# Mutating a minibinder against a DUF6950 domain-containing protein

The target was a DUF6950 domain-containing protein from Pseudomonadota.

Target sequence: MNEIELRRAAVIATQRRFEDKPFDWSKAATCIHLVRFHAAQMGHKVPTVPRFRTALSAKKALLQTGFETLPDLLDSKFERIPPAFARVGDVMALPGDDGWHALVIKGDKVKFLGWHEDAPGCTIMEVDVGSATGAWRL

Starting binder sequence: SEEEKLEYLKRLARAVLEKGEVVAGVEVPEDVRELMKKAIAADDLEALDDALHQLYQEVAWKTDEDIDDENFKKFLKYLEENYL

Folding the sequences together gives this model.
């Protein structure tokens, strides 16, 4: 199986795990969990996600890792790339409502997997790549 | 009581460290094992709860189970019944 096929398979597995689940800090259904699960599907060795129930406790957990933001954490583990160069299986950051960066996973063409404020749960969506605040090669 | 809960979680975590290289079909991650050791040594209830919850997340992801407080309680009961 070539690299692109492996990347697609990881995205499909991640979609299956999270599809239609509402964003919920207390149920391990956040951008952090999405990206950590996906990184593991891509074969990366990544630490488990600490238990948190709120945006505040998630921020506390992030600070305890030694990083102030999710992009800083991602920079420590993966190569940052221009958002326009993202390919299937890469991670992209969009502006978040509560100061968190909204992390989404690149699918085929212009489709991304993640949470959008207009949808009831994790879904495939189109995003404006021009609004992206970062991207990382997984 | 908080002290009773601490002792209960310590017993579960010790049992995992002693008997559970594989728990519910999941190889217990080394970072989780280290968190358990640290939390036991510190008598830290919050850290024990967190370490056990991280193991639970790995098990739930493997079995395609929803992650919530009720299922976490069922997981702790499973550990009690199978390792204590």
């Amino acid at each position: 199986m070539n690299e692109i096929e492996l990347r697609r398979a990881a995205v499909i597995a991640t979609q299956r795990r999270f599809e239609d689940k509402p964003f919920d800090w207390s149920k391990a259904a956040t951008c952090i969990h999405l990206v950590r699960f996906h990184a593991a599907q891509m074969g990366h060795k990544v630490p488990t996600v600490p238990r948190f129930r709120t945006a505040l406790s998630a921020k506390k957990a992030l600070l305890q890792t030694g990083f102030e933001t999710l992009p800083d954490l991602l920079d420590s583990k993966f190569e940052r790339i221009p958002p326009a160069f993202a390919r299937v299986g890469d991670v992209m950051a969009l502006p978040g409502d509560d100061g968190w960066h909204a992390l989404v996973i690149k699918g085929d063409k212009v489709k991304f997997l993640g949470w959008h404020e207009d949808a009831p749960g994790c879904t495939i969506m189109e995003v404006d790549v021009g609004s992206a605040t970062g991207a990382w090669r997984l | 009581s908080e002290e009773e809960k601490l002792e209960y979680l310590k017993r579960l975590a010790r049992a995992v460290l002693e008997k559970g290289e594989v728990v519910a079909g999941v190889e217990v991650p080394e970072d989780v094992r280290e968190l358990m050791k640290k939390a036991i040594a510190a008598d830290d209830l919050e850290a024990l709860d967190d370490a056990l919850h991280q193991l639970y997340q790995e098990v739930a992801w493997k079995t395609d189970e929803d992650i919530d407080d009720e299922n976490f309680k069922k997981f702790l009961k499973y550990l009690e019944e199978n390792y204590l």

However plausible they look, all the structures and binding effects here were computed, and none was measured.

## 1. Q57L and D69E

With Q57L and D69E together, computed binding went down. In the starting design, which served as the first reference, Q57 on binder helix 3 hydrogen-bonded to the backbone of target V49, and D69 on helix 4 formed salt bridges with target R51 and R53.

Leucine has no polar group to offer a backbone, while glutamate keeps the charge but holds it one carbon farther out. That made Q57L the likelier culprit, although the mutant could not be placed reliably on the target and the two effects could not be separated. Neither mutation was kept.

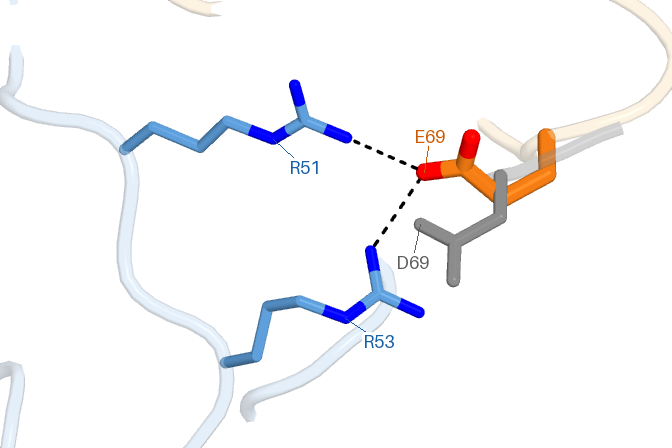
D69E beside target R51 and R53, with the old side chain in gray, the new one in orange and the target's residues in blue. These views use one predicted model apiece and draw its polar contacts as dashes; the description keeps to bonds found in a majority of the models.

## 2. P29L and D31S

The pair P29L and D31S was predicted to be tolerated, with no clear gain. Binder P29, in a loop, had rested against target T48, and D31 on helix 2 had hydrogen-bonded to that threonine's backbone.

Afterwards, L29 only grazed target R36 and T48, S31 made no lasting contact, and the neighbouring binder V32 also let go of T48. Since all this cost so little, this edge of the interface probably contributed only modestly. The reference stayed as it was.

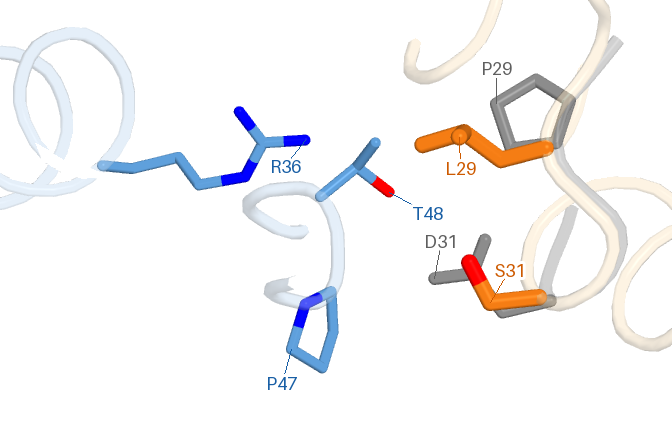
D31S and P29L, shown with target R36, P47 and T48.

## 3. D66A

D66A was predicted to be harmful and was dropped. Binder D66 lay in the loop between helices 3 and 4, where it formed a salt bridge with target K21. Alanine can neither pair with a lysine's charge nor accept a hydrogen bond through its side chain. The mutant gave no dependable bound model, but the loss of a polar partner for K21 was a reasonable explanation.

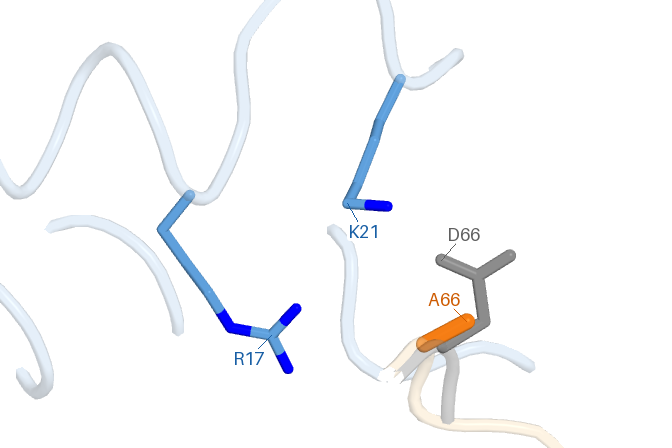
D66A near target R17 and K21.

## 4. Q57G

Predicted binding was sharply reduced by Q57G. Glycine removed the amide that had reached from the binder to the backbone of target V49, and it is also a poor helix former, so helix 3 may have suffered too. How the mutant would sit on the target remained uncertain.

Both replacements at binder position 57 had now lacked a hydrogen-bonding side chain, which suggested that the glutamine mattered. It stayed in place.

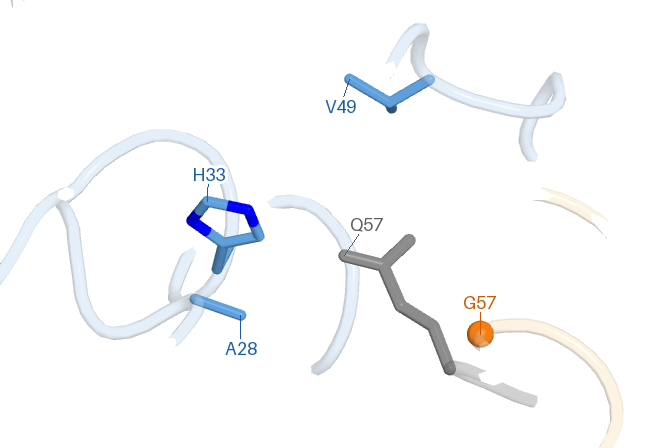
Q57G among target A28, H33 and V49.

## 5. D50Y and F72V

The mutant carrying D50Y and F72V was far inferior by the score. Both binder positions had served target R51: D50 on helix 3 hydrogen-bonded to its backbone, and F72 on helix 4 lay against the residue.

Tyrosine may have been too bulky for a close approach to the backbone, and valine offers much less surface than a phenyl ring. With no trustworthy model of the complex, either or both could have been responsible. Both were discarded.

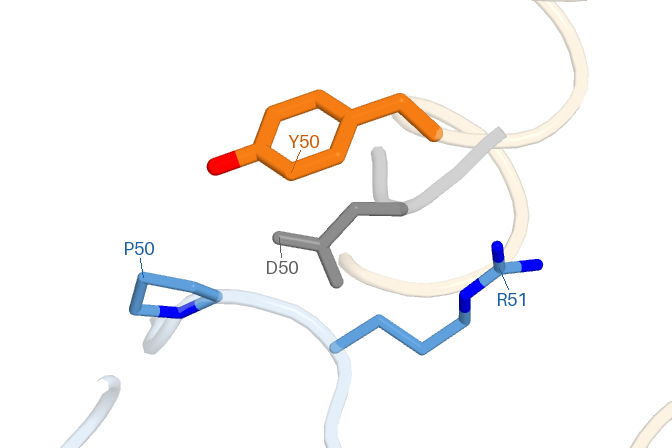
D50Y next to target P50 and R51.

## 6. D31S and D66H

Combining D31S with D66H left predicted binding essentially unchanged. On the binder, S31 gave up the aspartate's hydrogen bond to the backbone of target T48 and only brushed that residue. H66 replaced the salt bridge to target K21 with a hydrogen bond and some close packing.

Set beside D66A, this suggested that position 66 could do without a negative charge as long as it still engaged the lysine. The reference was retained.

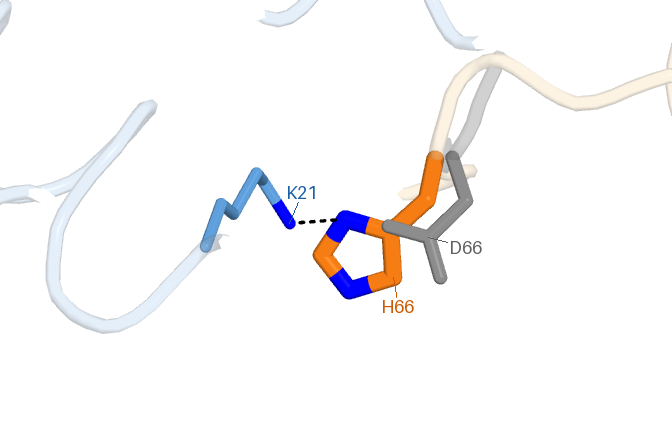
D66H alongside target K21.

## 7. D31H and E65F

Computed binding went down steeply with D31H and E65F, and neither was carried forward. Binder D31 had bonded to the backbone of target T48, while E65, in the loop after helix 3, used its own backbone to hydrogen-bond to target R17.

Phenylalanine could in principle keep a backbone bond, so the contacts did not explain the drop, and the mutant's placement was unreliable. A ring might have crowded either site or reshaped the loop, and the pair also removed negative charge facing a basic surface.

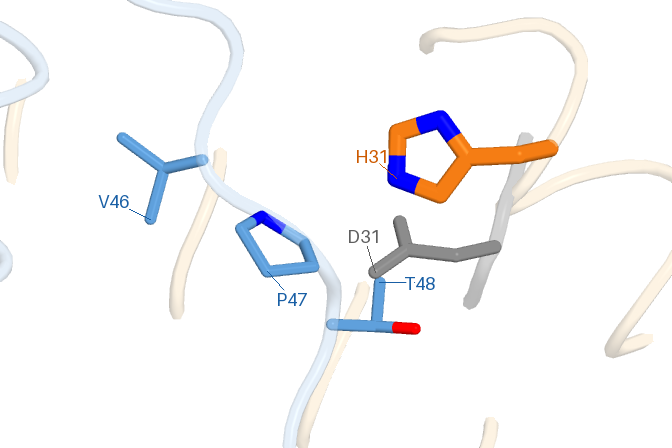
D31H with target V46, P47 and T48.

## 8. H53W

H53W was predicted to be advantageous, and this mutant became the reference. Binder H53 on helix 3 had leaned on target R51, and tryptophan did the same. Its larger, electron-rich ring system suits the flat, positively charged end of an arginine, so better stacking or a cation–π interaction was a plausible source of the gain.

The nearby charges also rearranged. Target R53 gained a salt bridge with binder D49 and lost the one with binder D69.

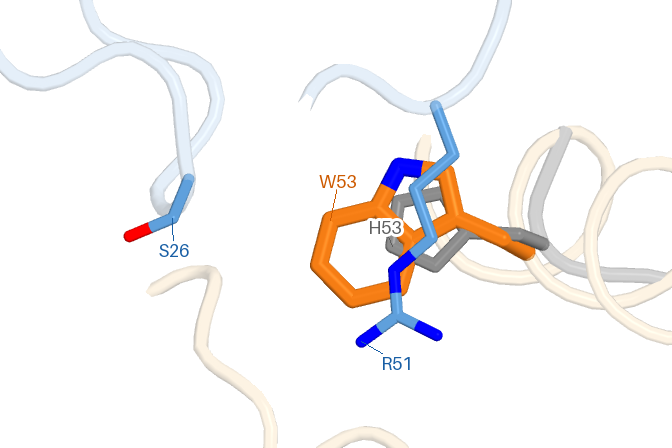
H53W beside target S26 and R51.

## 9. D69E

On its own, D69E was predicted to be harmless, though no better than the reference, and it was not adopted. Binder E69 kept the salt bridge that aspartate had made with target R51, presumably because two flexible side chains could absorb the extra length. This pointed further toward Q57L as the problem in the first mutant, although the background now included W53.

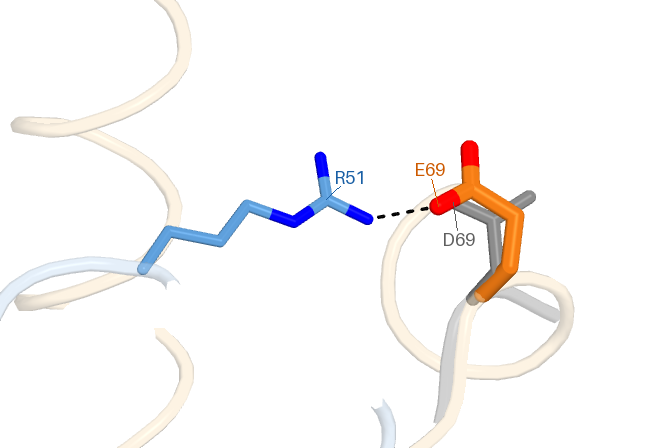
D69E facing target R51.

## 10. D50S and Q54R

Predicted binding improved when D50S and Q54R were introduced together on binder helix 3. S50 preserved the hydrogen bond to the backbone of target R51, while giving up the contact that D50 had made with target P50 in the reference. R54 retained the glutamine's hydrogen bond to target T48 and its packing along T48, V49 and P50, and added a bond to the T48 backbone.

Elsewhere, binder D31 settled against T48, and binder D49 lost its bridge to target R53. Arginine's length and multiple donors seemed well suited to this exposed loop, but neither mutation was tested alone, so the credit belonged to the pair. Both entered the reference.

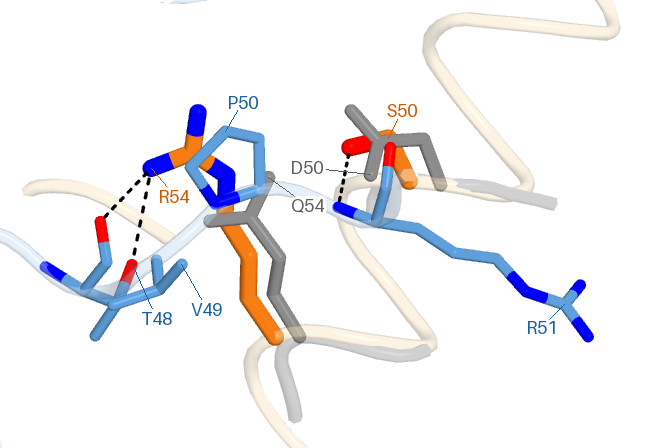
Q54R and D50S along target T48, V49, P50 and R51.

## 11. D49K

D49K was predicted to be severely damaging. Binder D49 on helix 3 had formed a salt bridge with target R51, and lysine put a positive charge in its place, with target R53 also nearby. No convincing bound arrangement emerged, but turning attraction into repulsion was the natural reading. The aspartate was kept.

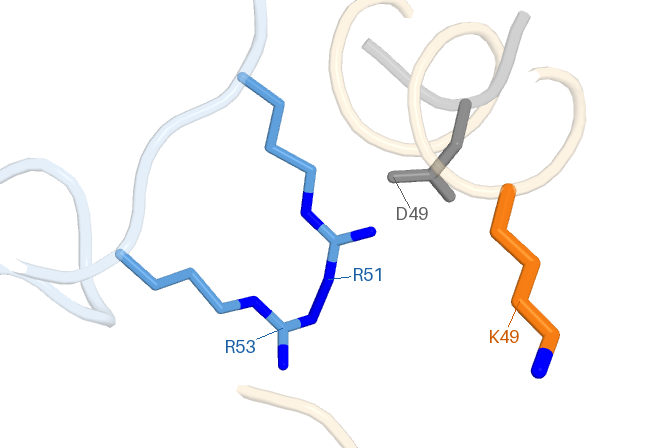
D49K near target R51 and R53.

## 12. D69E

Tried again, now alongside S50 and R54, D69E left computed binding about level. The binder's glutamate once more took over the salt bridge with target R51. Either acid appeared able to do this job, and the reference kept D69.

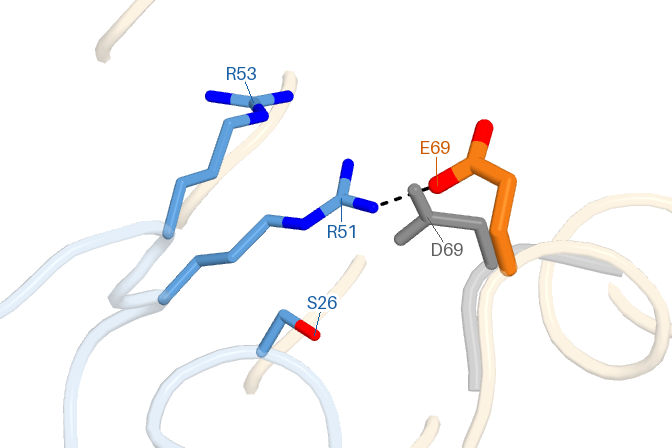
D69E with target S26, R51 and R53.

## 13. W53Q

With W53Q, computed binding went down a long way. Glutamine took away the binder ring that had covered target R51, and the mutant could not be positioned with any certainty. Histidine and tryptophan had both offered a flat aromatic face here, and a flexible amide was apparently a poor substitute. W53 remained.

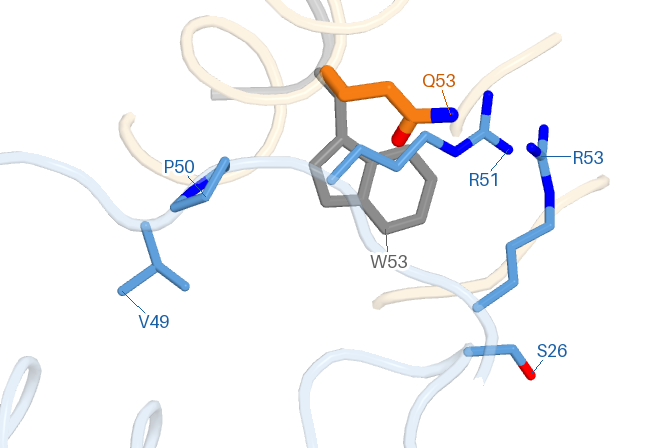
W53Q laid onto the reference's pose, with target S26, V49, P50, R51 and R53.

## 14. I67L and F72V

Together, I67L and F72V greatly reduced predicted binding and were rejected. Binder I67, in the loop before helix 4, had touched target K27 and A28, whereas leucine reached only A28. V72 no longer held a steady contact with target R51 or any other target residue.

The loosening extended to binder helix 3, where S50 lost its bond to the R51 backbone and R54 lost touch with target V49. F72V had now appeared in two badly weakened mutants, which made it a strong suspect, but it had a companion mutation each time.

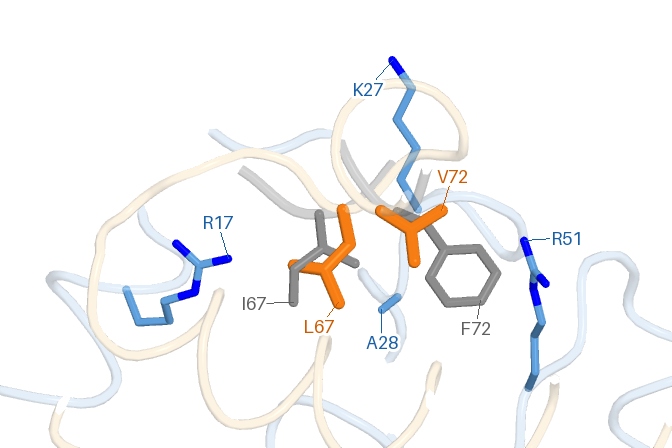
I67L and F72V, shown with target R17, K27, A28 and R51.

## 15. K73E

The K73E mutant was superior by the score and became the reference. Neither lysine nor glutamate at this position on binder helix 4 made a persistent contact with the target, so direct contacts did not explain the gain. The charge reversal may have improved long-range attraction to a site rich in arginine and lysine, or it may have steadied the binder's own helix.

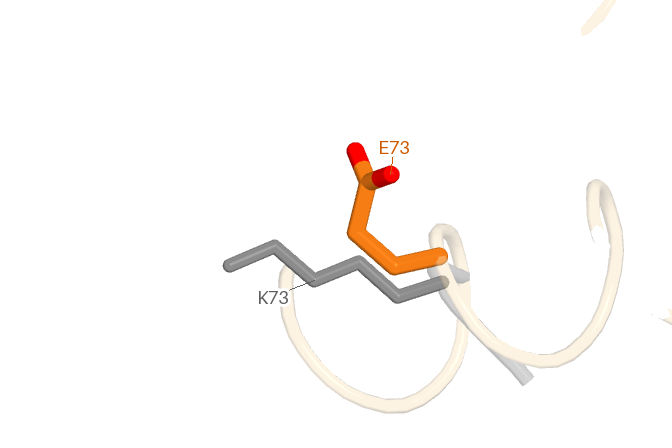
K73E, with no target residue close enough to be drawn.

## 16. W53F

W53F was predicted to be harmful, though less so than W53Q had been. Binder F53 still lay against target R51, but with a smaller ring, and farther off binder D64 lost its salt bridge with target R17. Since tryptophan had outperformed histidine, glutamine and phenylalanine, the breadth of the aromatic face probably counted. W53 was retained.

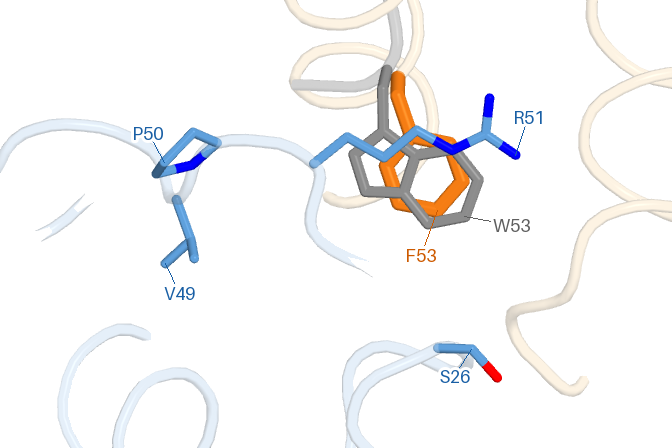
W53F with target S26, V49, P50 and R51.

## The final design and what the target favored

The best design carried D50S, H53W, Q54R and K73E. It was far superior to the start by the score, and its interface was predicted with confidence.

Final binder sequence: SEEEKLEYLKRLARAVLEKGEVVAGVEVPEDVRELMKKAIAADDLEALDSALWRLYQEVAWKTDEDIDDENFEKFLKYLEENYL

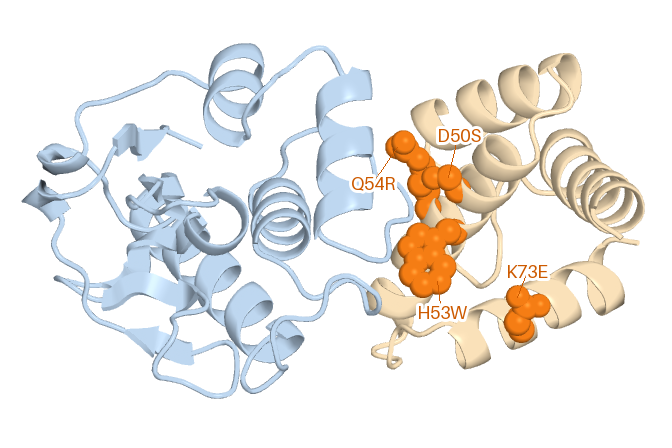
The whole final complex, with the target in pale blue, the binder in pale orange and the side chains that differ from the start as orange spheres.

The predictions favored surrounding target R51 with aromatic and acidic side chains. On the binder, that meant tryptophan at 53, phenylalanine at 72, aspartate at 49 and either acid at 69. Glutamate was also preferred to lysine at 73, even without a direct contact.

Along the target's T48–R51 loop, the models favored hydrogen bonds to the backbone, supplied by binder S50, R54 and Q57. In the final model, Q57 also bonded to target H33. Binder positions 29 and 31 were more forgiving, at least toward leucine and serine respectively.

Across the rest of the site, binder W61 lay against target R17, F18, H33, R36 and F37, while binder E58 and D64 paired with target R36 and R17 respectively. These three were never mutated, so their importance rested on the modelled structure alone. Binder position 66 appeared to need a polar partner for target K21, with aspartate or histidine serving.

The predictions argued against a positive charge at binder position 49, anything smaller than tryptophan at 53, and stripping the polar side chain from 57 or 66. They also cautioned against valine at 72, leucine at 67 and rings at 31, 50 or 65, although those were only ever tested in pairs.